# Shaping a nanobody against an acyl carrier protein

The target is an acyl carrier protein from *Streptomyces*: MLVSYQTLAGYVSYHFGIEAETLRPDLTFEDLEMDSLALMELVVVIESETGIQIPDDAGEIGPHTTLAEAAAAVSRIAECAAR

The starting nanobody, numbered sequentially along its chain, is: QVQLVESGGGLVQAGDSLRLSCAASGRTSGLRSMAWFRQAPGKEREFVAAISLKVGVTYYADSVRGRFTISKDNAKNTVNLRMNSLKSEDTAIYYCAASERRGLGRRLEPDFYNYWGQGTQVTVSS

Modelled complex:
């Protein structure tokens, strides 16, 4: 399953109430001022919407990760899990 | 140590537009977010719109999405609310609010904001 930037941005927009048109692929979660709770909530949203299980030690998804990088990381996790 | 002053309120007819402004002064370097809230008579203060001062991402209440636009002027620590297609239910005192806090999902909550203006009245007649 491929998770695009647009799909991930949609989850962020819907869950946190951010106007989607102001999101950009190069924004980090730190740029969005997400604390650890907010990032954990986003991970739960991604898992719920996609069925992908994101490991606790998925270091590719953190405060310095961009939205584009996070989408790519989730897609890689999904691809690995399908194998 | 941050003062917020709203301007631009007034009496208009349904369908009209207004532009509200909020100027922040004092020790503003730590501000992270600014927002507009409103309070109609007999109702609780409700969220209208917010903007992240660093990166410019915006937030809107469903009742105003598509009609209102929040924007910032980085040079002046000023945020504006352009209100188009005003309806009688938009009648309220509009308050500017500002926060130094982190916390993405909390920008819609009044308790997130440390600083508040005095409010400006917007009245929309039918």
């Amino acid at each position: 399953m491929l998770v695009s930037y647009q799909t991930l941005a949609g989850y962020v927009s819907y869950h946190f109430g951010i106007e989607a048109e102001t999101l950009r692929p190069d924004l980090t979660f730190e740029d969005l001022e997400m604390d650890s709770l907010a990032l954990m909530e986003l991970v739960v949203v991604i898992e719920s919407e996609t069925g992908i299980q994101i490991p606790d030690d998925a270091g590719e998804i953190g405060p310095h990760t961009t939205l584009a990088e996070a989408a790519a990381a989730v897609s890689r996790i999904a691809e690995c899990a399908a194998r | 140590q941050v003062q917020l002053v709203e301007s631009g309120g007034g009496l208009v007819q349904a369908g009209d537009s207004l532009r509200l402004s909020c100027a922040a002064s004092g020790r503003t370097s730590g501000l992270r977010s600014m927002a507009w809230f409103r309070q109609a008579p007999g109702k609780e203060r409700e969220f209208v719109a917010a903007i992240s001062l660093k990166v410019g991402v915006t937030y809107y209440a469903d009742s105003v999405r598509g009609r209102f636009t929040i924007s910032k002027d980085n040079a002046k620590n000023t945020v504006n609310l352009r209100m188009n297609s005003l309806k009688s239910e938009d009648t309220a005192i509009y308050y500017c609010a500002a926060s130094e806090r982190r916390g993405l999902g909390r920008r819609l909550e009044p308790d997130f904001y440390n600083y508040w203006g005095q409010g400006t009245q917007v009245t929309v007649s039918s």

Every structure and every effect on binding here is a computer prediction, with nothing measured.

## Side chains across the three CDR loops

The model cannot place the starting nanobody reliably, so none of its contacts can be trusted. What does the CDR1 mutation S33E do? The modelled interaction gets weaker. The placement stays uncertain, leaving no contacts to explain why.

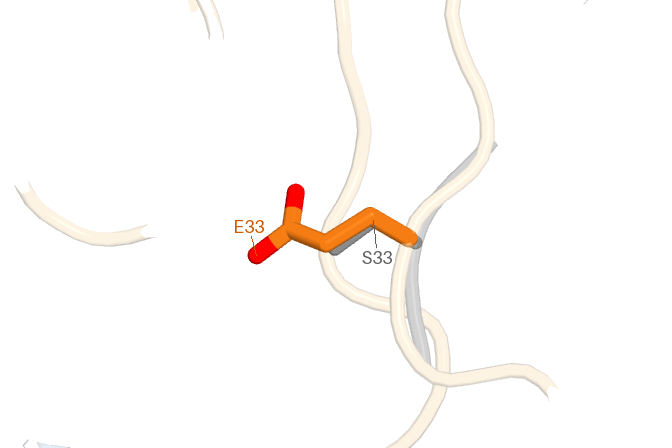
S33E, with the old binder laid onto the new pose, the old side chain gray and the new one orange; target residues, blue in these close-ups, are too distant to be drawn. Only one of the repeated predictions is pictured each time, with dashes for its possible hydrogen bonds; the discussion ignores those that don't recur across predictions.

How does R102Y fare, trading a positive charge in CDR3, with no known partner, for an aromatic ring? By the model, binding is less likely, and the complex remains unresolved.

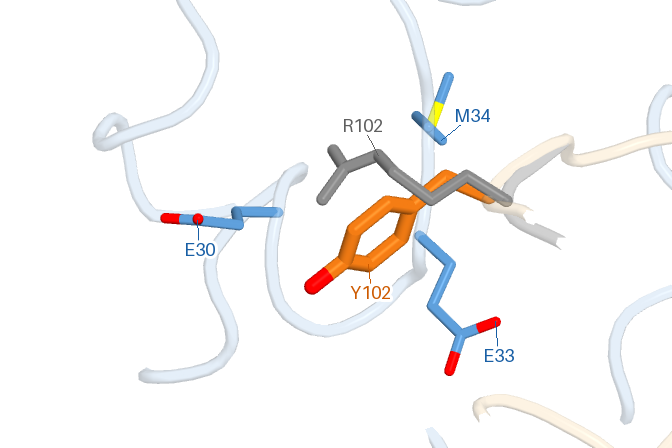
R102Y with target E30, E33 and M34.

In CDR2, V55 also lacks a dependable contact. What if V55T swaps one of its methyl groups for a hydroxyl? The predicted interaction weakens, again without a geometry to interpret.

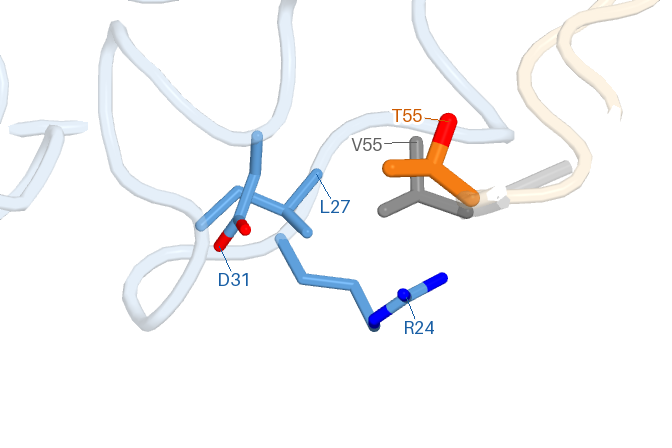
V55T with target R24, L27 and D31.

What about L104E, which puts a charge on an equally unplaced CDR3 leucine? This too is less likely to bind, by the model. No clear pose emerges, though an acidic target may be unwelcoming to another carboxylate.

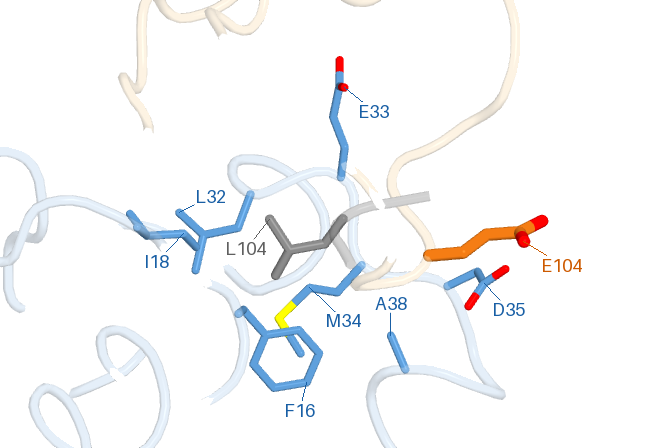
L104E with target F16, L32, E33 and M34.

Next door, G105 has neither a side chain nor an established contact. What does G105Y bring? The modelled interaction gets stronger, and this becomes the best design so far. A definite pose appears, with Y105 against target F16 and A38 and hydrogen-bonded to target D35. The ring probably supplies an anchor that glycine cannot.

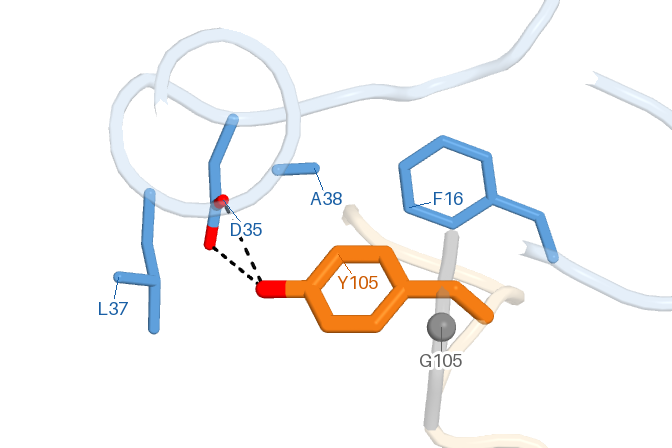
G105Y with target F16, D35 and A38.

## Where CDR3 and CDR2 meet the target

In this pose, binder L104 only grazes target E33. What follows from shortening it with L104V? Predicted binding strengthens, and the mutation is kept. V104 nestles against target F16 and M34, suggesting that a compact hydrophobe fits better here. Binder Y105 shifts its hydrogen bond from target D35 to E41, binder R65 reaches target E19, and binder R107 loses a hydrogen bond to the target's F16 backbone.

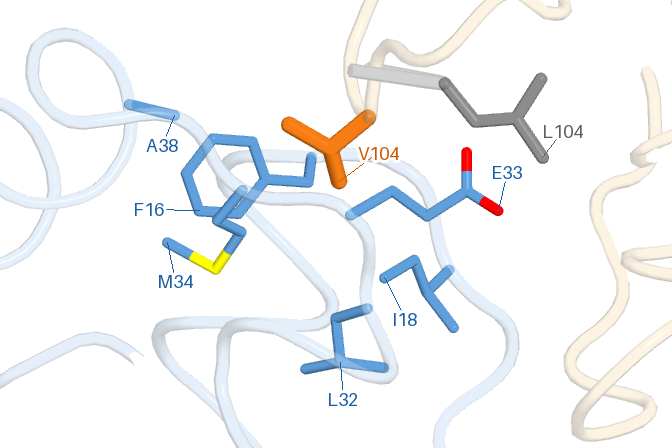
L104V with target F16, L32 and M34.

T58 in CDR2 pairs its backbone with that of target E19, and both rests on target T22 and makes a backbone hydrogen bond to it. How does T58R do beside that glutamate? The modelled interaction gets much weaker, and the pose dissolves. Despite the complementary charge, a long arginine may disturb the close backbone pairing.

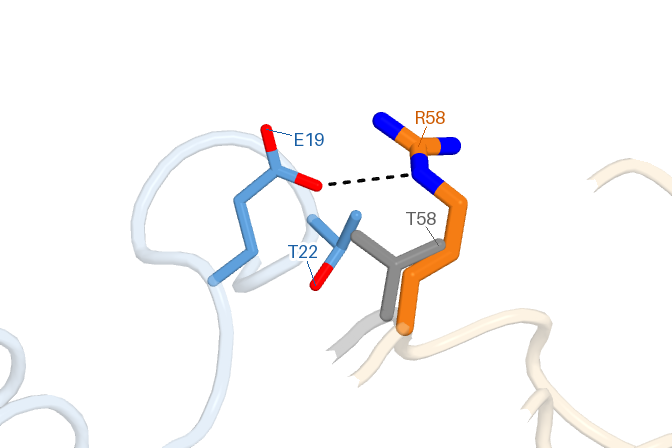
T58R with target E19 and T22.

The next round combines R32K, V55T, T58L and R101E. Binder R32 forms a salt bridge with target E33, which binder R101 merely brushes. V55 lies on target L27 and D31, its backbone bonded to target R24, while T58 holds target E19 and T22. What is the net effect?

The design is more likely to bind, by the model, and all four mutations carry forward. K32 gives up the salt bridge, T55 and E101 change little, and L58 keeps the backbone bonds while adding packing on target E19. Binder G103 gains a backbone hydrogen bond to target E33. These gains may outweigh the lost bridge, but no single mutation can take the credit.

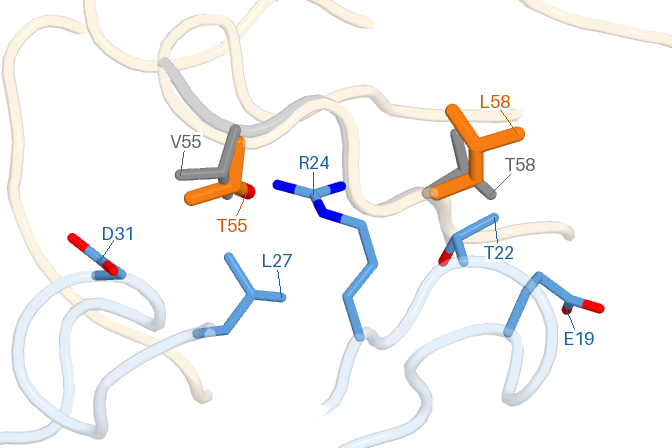
T58L and V55T with target E19, T22, R24, L27 and D31.

Now T55K and L58Q alter the CDR2 residues on target L27, D31, E19 and T22, while R102D and G103A alter two CDR3 residues touching target E33. How does the set perform? Predicted binding is far weaker, with no reliable placement. Charge repulsion or crowding near target E33 could contribute, but the causes are entangled.

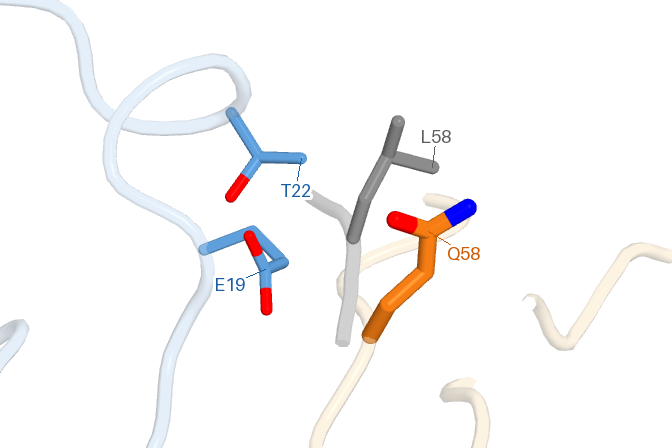
L58Q with target E19 and T22.

## Around target E33 and its neighbours

S52 in CDR2 hardly reaches target E33. What happens with S52K? The modelled interaction gets much stronger, making this the best design so far. K52 lies along target E33 and forms a salt bridge with it, as binder R107 loses its own. Lysine's reach and charge are the likely reason. Binder V104 also gains target L32, and binder R106 pairs backbones with target F16, although binder V57 leaves target T22.

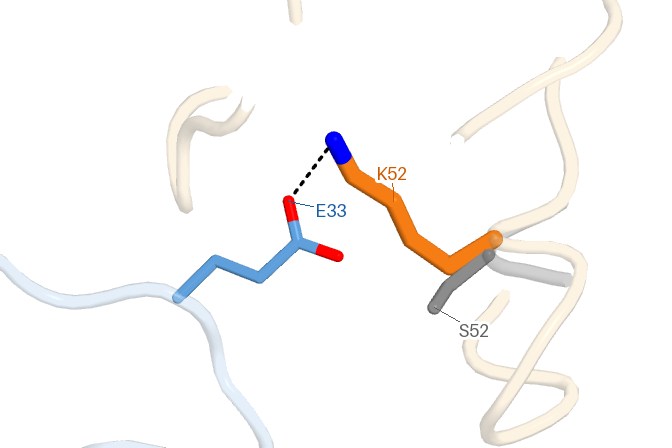
S52K with target E33.

Binder K52 and G103 now hold target E33, L58 pairs with target E19, and Y105 touches target F16 and E41. What comes of K52R, L58F, G103N and Y105G together? By the model, binding is far less likely, and no dependable pose remains. Removing the tyrosine that first settled the complex is a plausible cause, though not an isolated one.

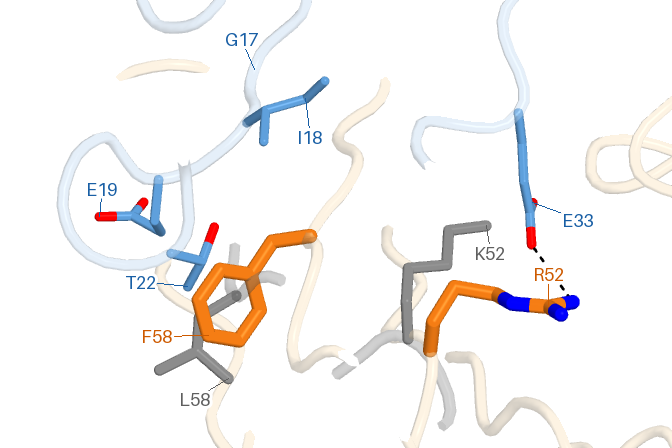
L58F and K52R with target G17, I18, E19, T22 and E33.

Binder V57 rests on target I18, E101 skims target E33, V104 contacts target F16, L32 and M34, and R106 bonds to the target's F16 backbone. Where do V57I, E101R, V104N and R106K lead? The predicted interaction weakens sharply. I57 and R101 behave like their predecessors, but N104 scarcely meets the hydrophobic patch, K106 has no lasting contact, and binder T55 leaves target L27. A polar amide at 104 may be part of the cost.

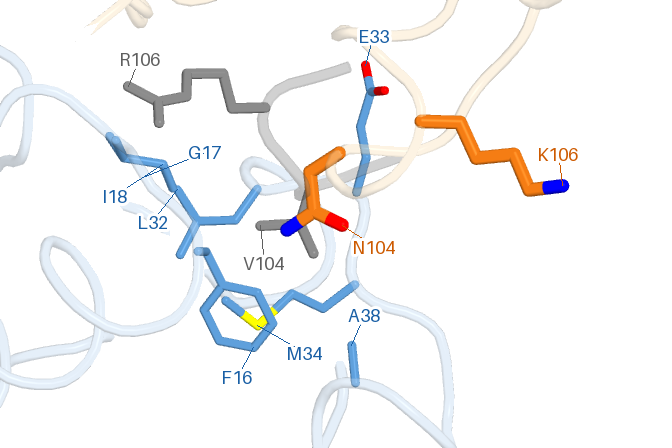
V104N and R106K with target F16, L32, E33 and M34.

Another round brings K52G, Y59F, R102G and R106Y. Binder K52 and R102 touch target E33, Y59 covers target G17 and I18, and R106 pairs with target F16. How does the model respond? It predicts much weaker binding. F59 preserves the packing, but G52 and Y106 lose steady contact and G102 only grazes target E33. Binder R107 and the V104 backbone bond to that glutamate instead, apparently without making up the losses.

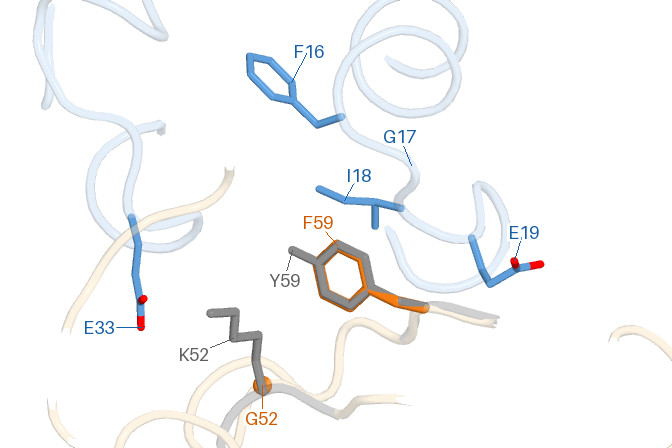
Y59F and K52G with target G17, I18 and E33.

What about G56Y, L58H, R102L and V104T? Binder G56 just brushes target T22, L58 lies on target E19 and T22, R102 on target E33, and V104 on the hydrophobic patch. The modelled interaction is far weaker, and the placement becomes uncertain. Added bulk in CDR2 or lost hydrophobic packing could each be responsible.

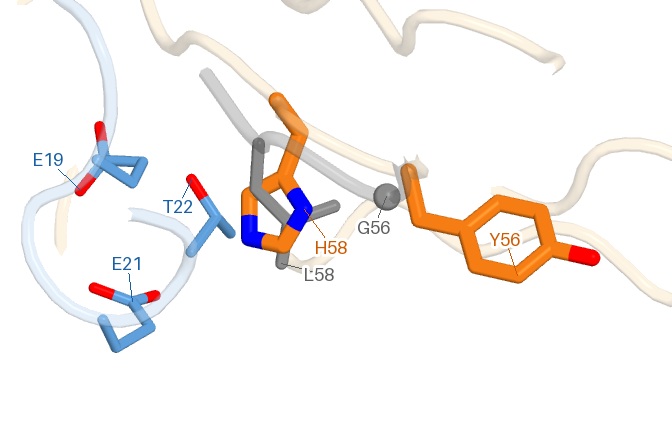
L58H and G56Y with target E19, E21 and T22.

## The CDR3 loop and the CDR2 edge

Binder G103 hydrogen-bonds to target E33 through its backbone. What does G103L do alone? The design is much less likely to bind, by the model, and loses its defined pose. Leucine may be too bulky, or the loop may need a bend that glycine adopts more easily.

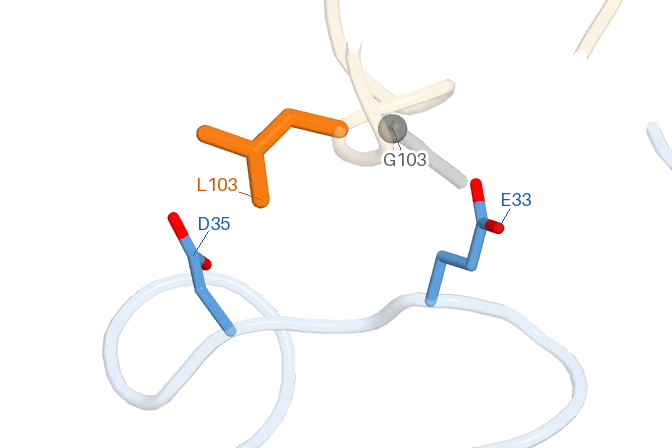
G103L with target E33 and D35.

And the smaller G103S, at that same backbone contact? Predicted binding weakens, though less severely. The bond survives, and new ones form, including a salt bridge from binder R102 to target E33. However, binder V104 leaves target L32 and binder R106 loses its pairing with target F16. Even a small side chain seems to shift the loop.

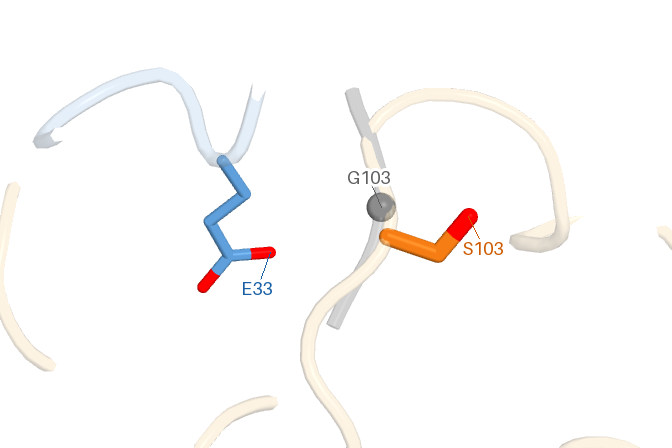
G103S with target E33.

Binder R102 lies against target E33 without a salt bridge. How does R102D play out by itself? The modelled interaction gets much weaker. D102 still touches the glutamate, putting two negative charges together, and the same contacts with target L32 and F16 disappear. Repulsion is the likely cause.

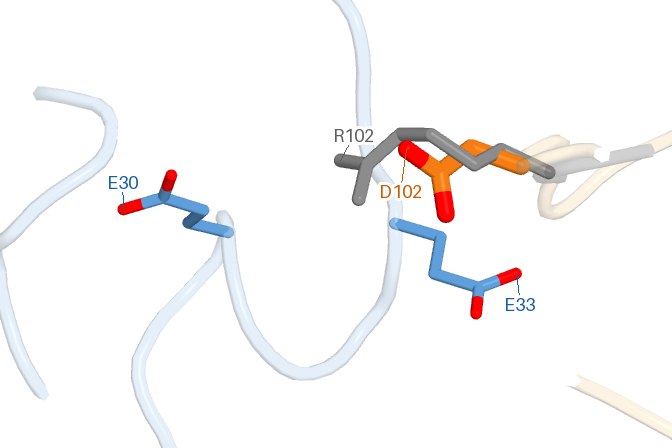
R102D with target E30 and E33.

Binder V104 sits among target F16, L32 and M34. What if V104H puts a ring there? By the model, binding becomes far less likely. H104 touches target F16, M34 and A38 and bonds to the target's E33 backbone, but binder Y105 and R106 lose their hold on target F16, and binder R65 its packing on target E19. The larger side chain probably displaces its neighbours.

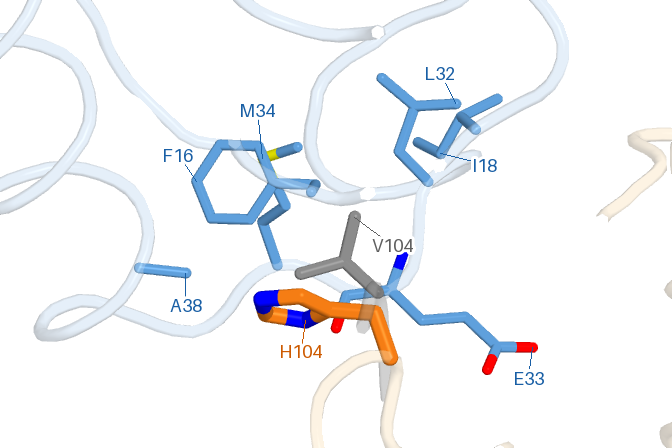
V104H with target F16, E33, M34 and A38.

Binder Y59 covers target G17 and I18, R102 and G103 meet target E33, and Y105 spans target F16 and E41. What results from Y59L, R102Y, G103R and Y105L? The predicted interaction is far weaker, with no trustworthy pose. Losing glycine at 103 might suffice, given the single mutations there, but the other changes could also contribute.

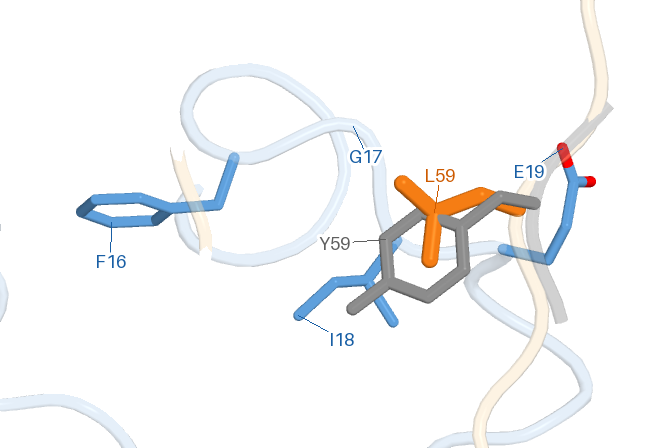
Y59L with target F16, G17, I18 and E19.

## What the target asks of a binder

The best design overall is the one from the S52K round, carrying R32K, S52K, V55T, T58L, R101E, L104V and G105Y. It has a confidently modelled interface and is far more likely to bind than the start, by the model.

Its sequence is: QVQLVESGGGLVQAGDSLRLSCAASGRTSGLKSMAWFRQAPGKEREFVAAIKLKTGVLYYADSVRGRFTISKDNAKNTVNLRMNSLKSEDTAIYYCAASEERGVYRRLEPDFYNYWGQGTQVTVSS

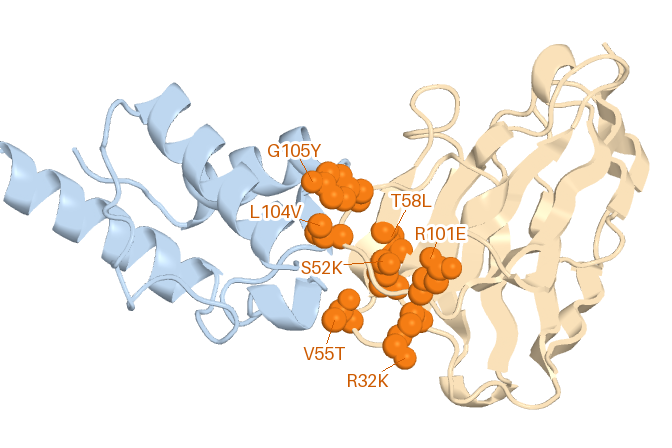
The final complex, with the target pale blue, the binder pale orange and side chains that differ from the start as orange spheres.

In CDR3, the predictions favor tyrosine at 105 against target F16 and E41, a compact valine at 104 among target F16, L32 and M34, and the R106 backbone paired with target F16. Around target E33, they favor lysine at binder position 52, arginine at 102 and glycine at 103.

CDR2 carries the other side. Binder L58 pairs backbones with target E19, T55 meets target R24, L27 and D31, and V57 and Y59 cover target I18, while framework Y60 and R65 also hold target E19. The evidence for specific side chains is thinner here, since they were changed mostly in groups or not at all.

The predictions argue against a negative charge at binder position 102, added bulk at 103, large or charged residues at 104, and arginine at 58. They favor keeping the snug hydrophobic fit and backbone pairings over adding polar contacts that disturb them.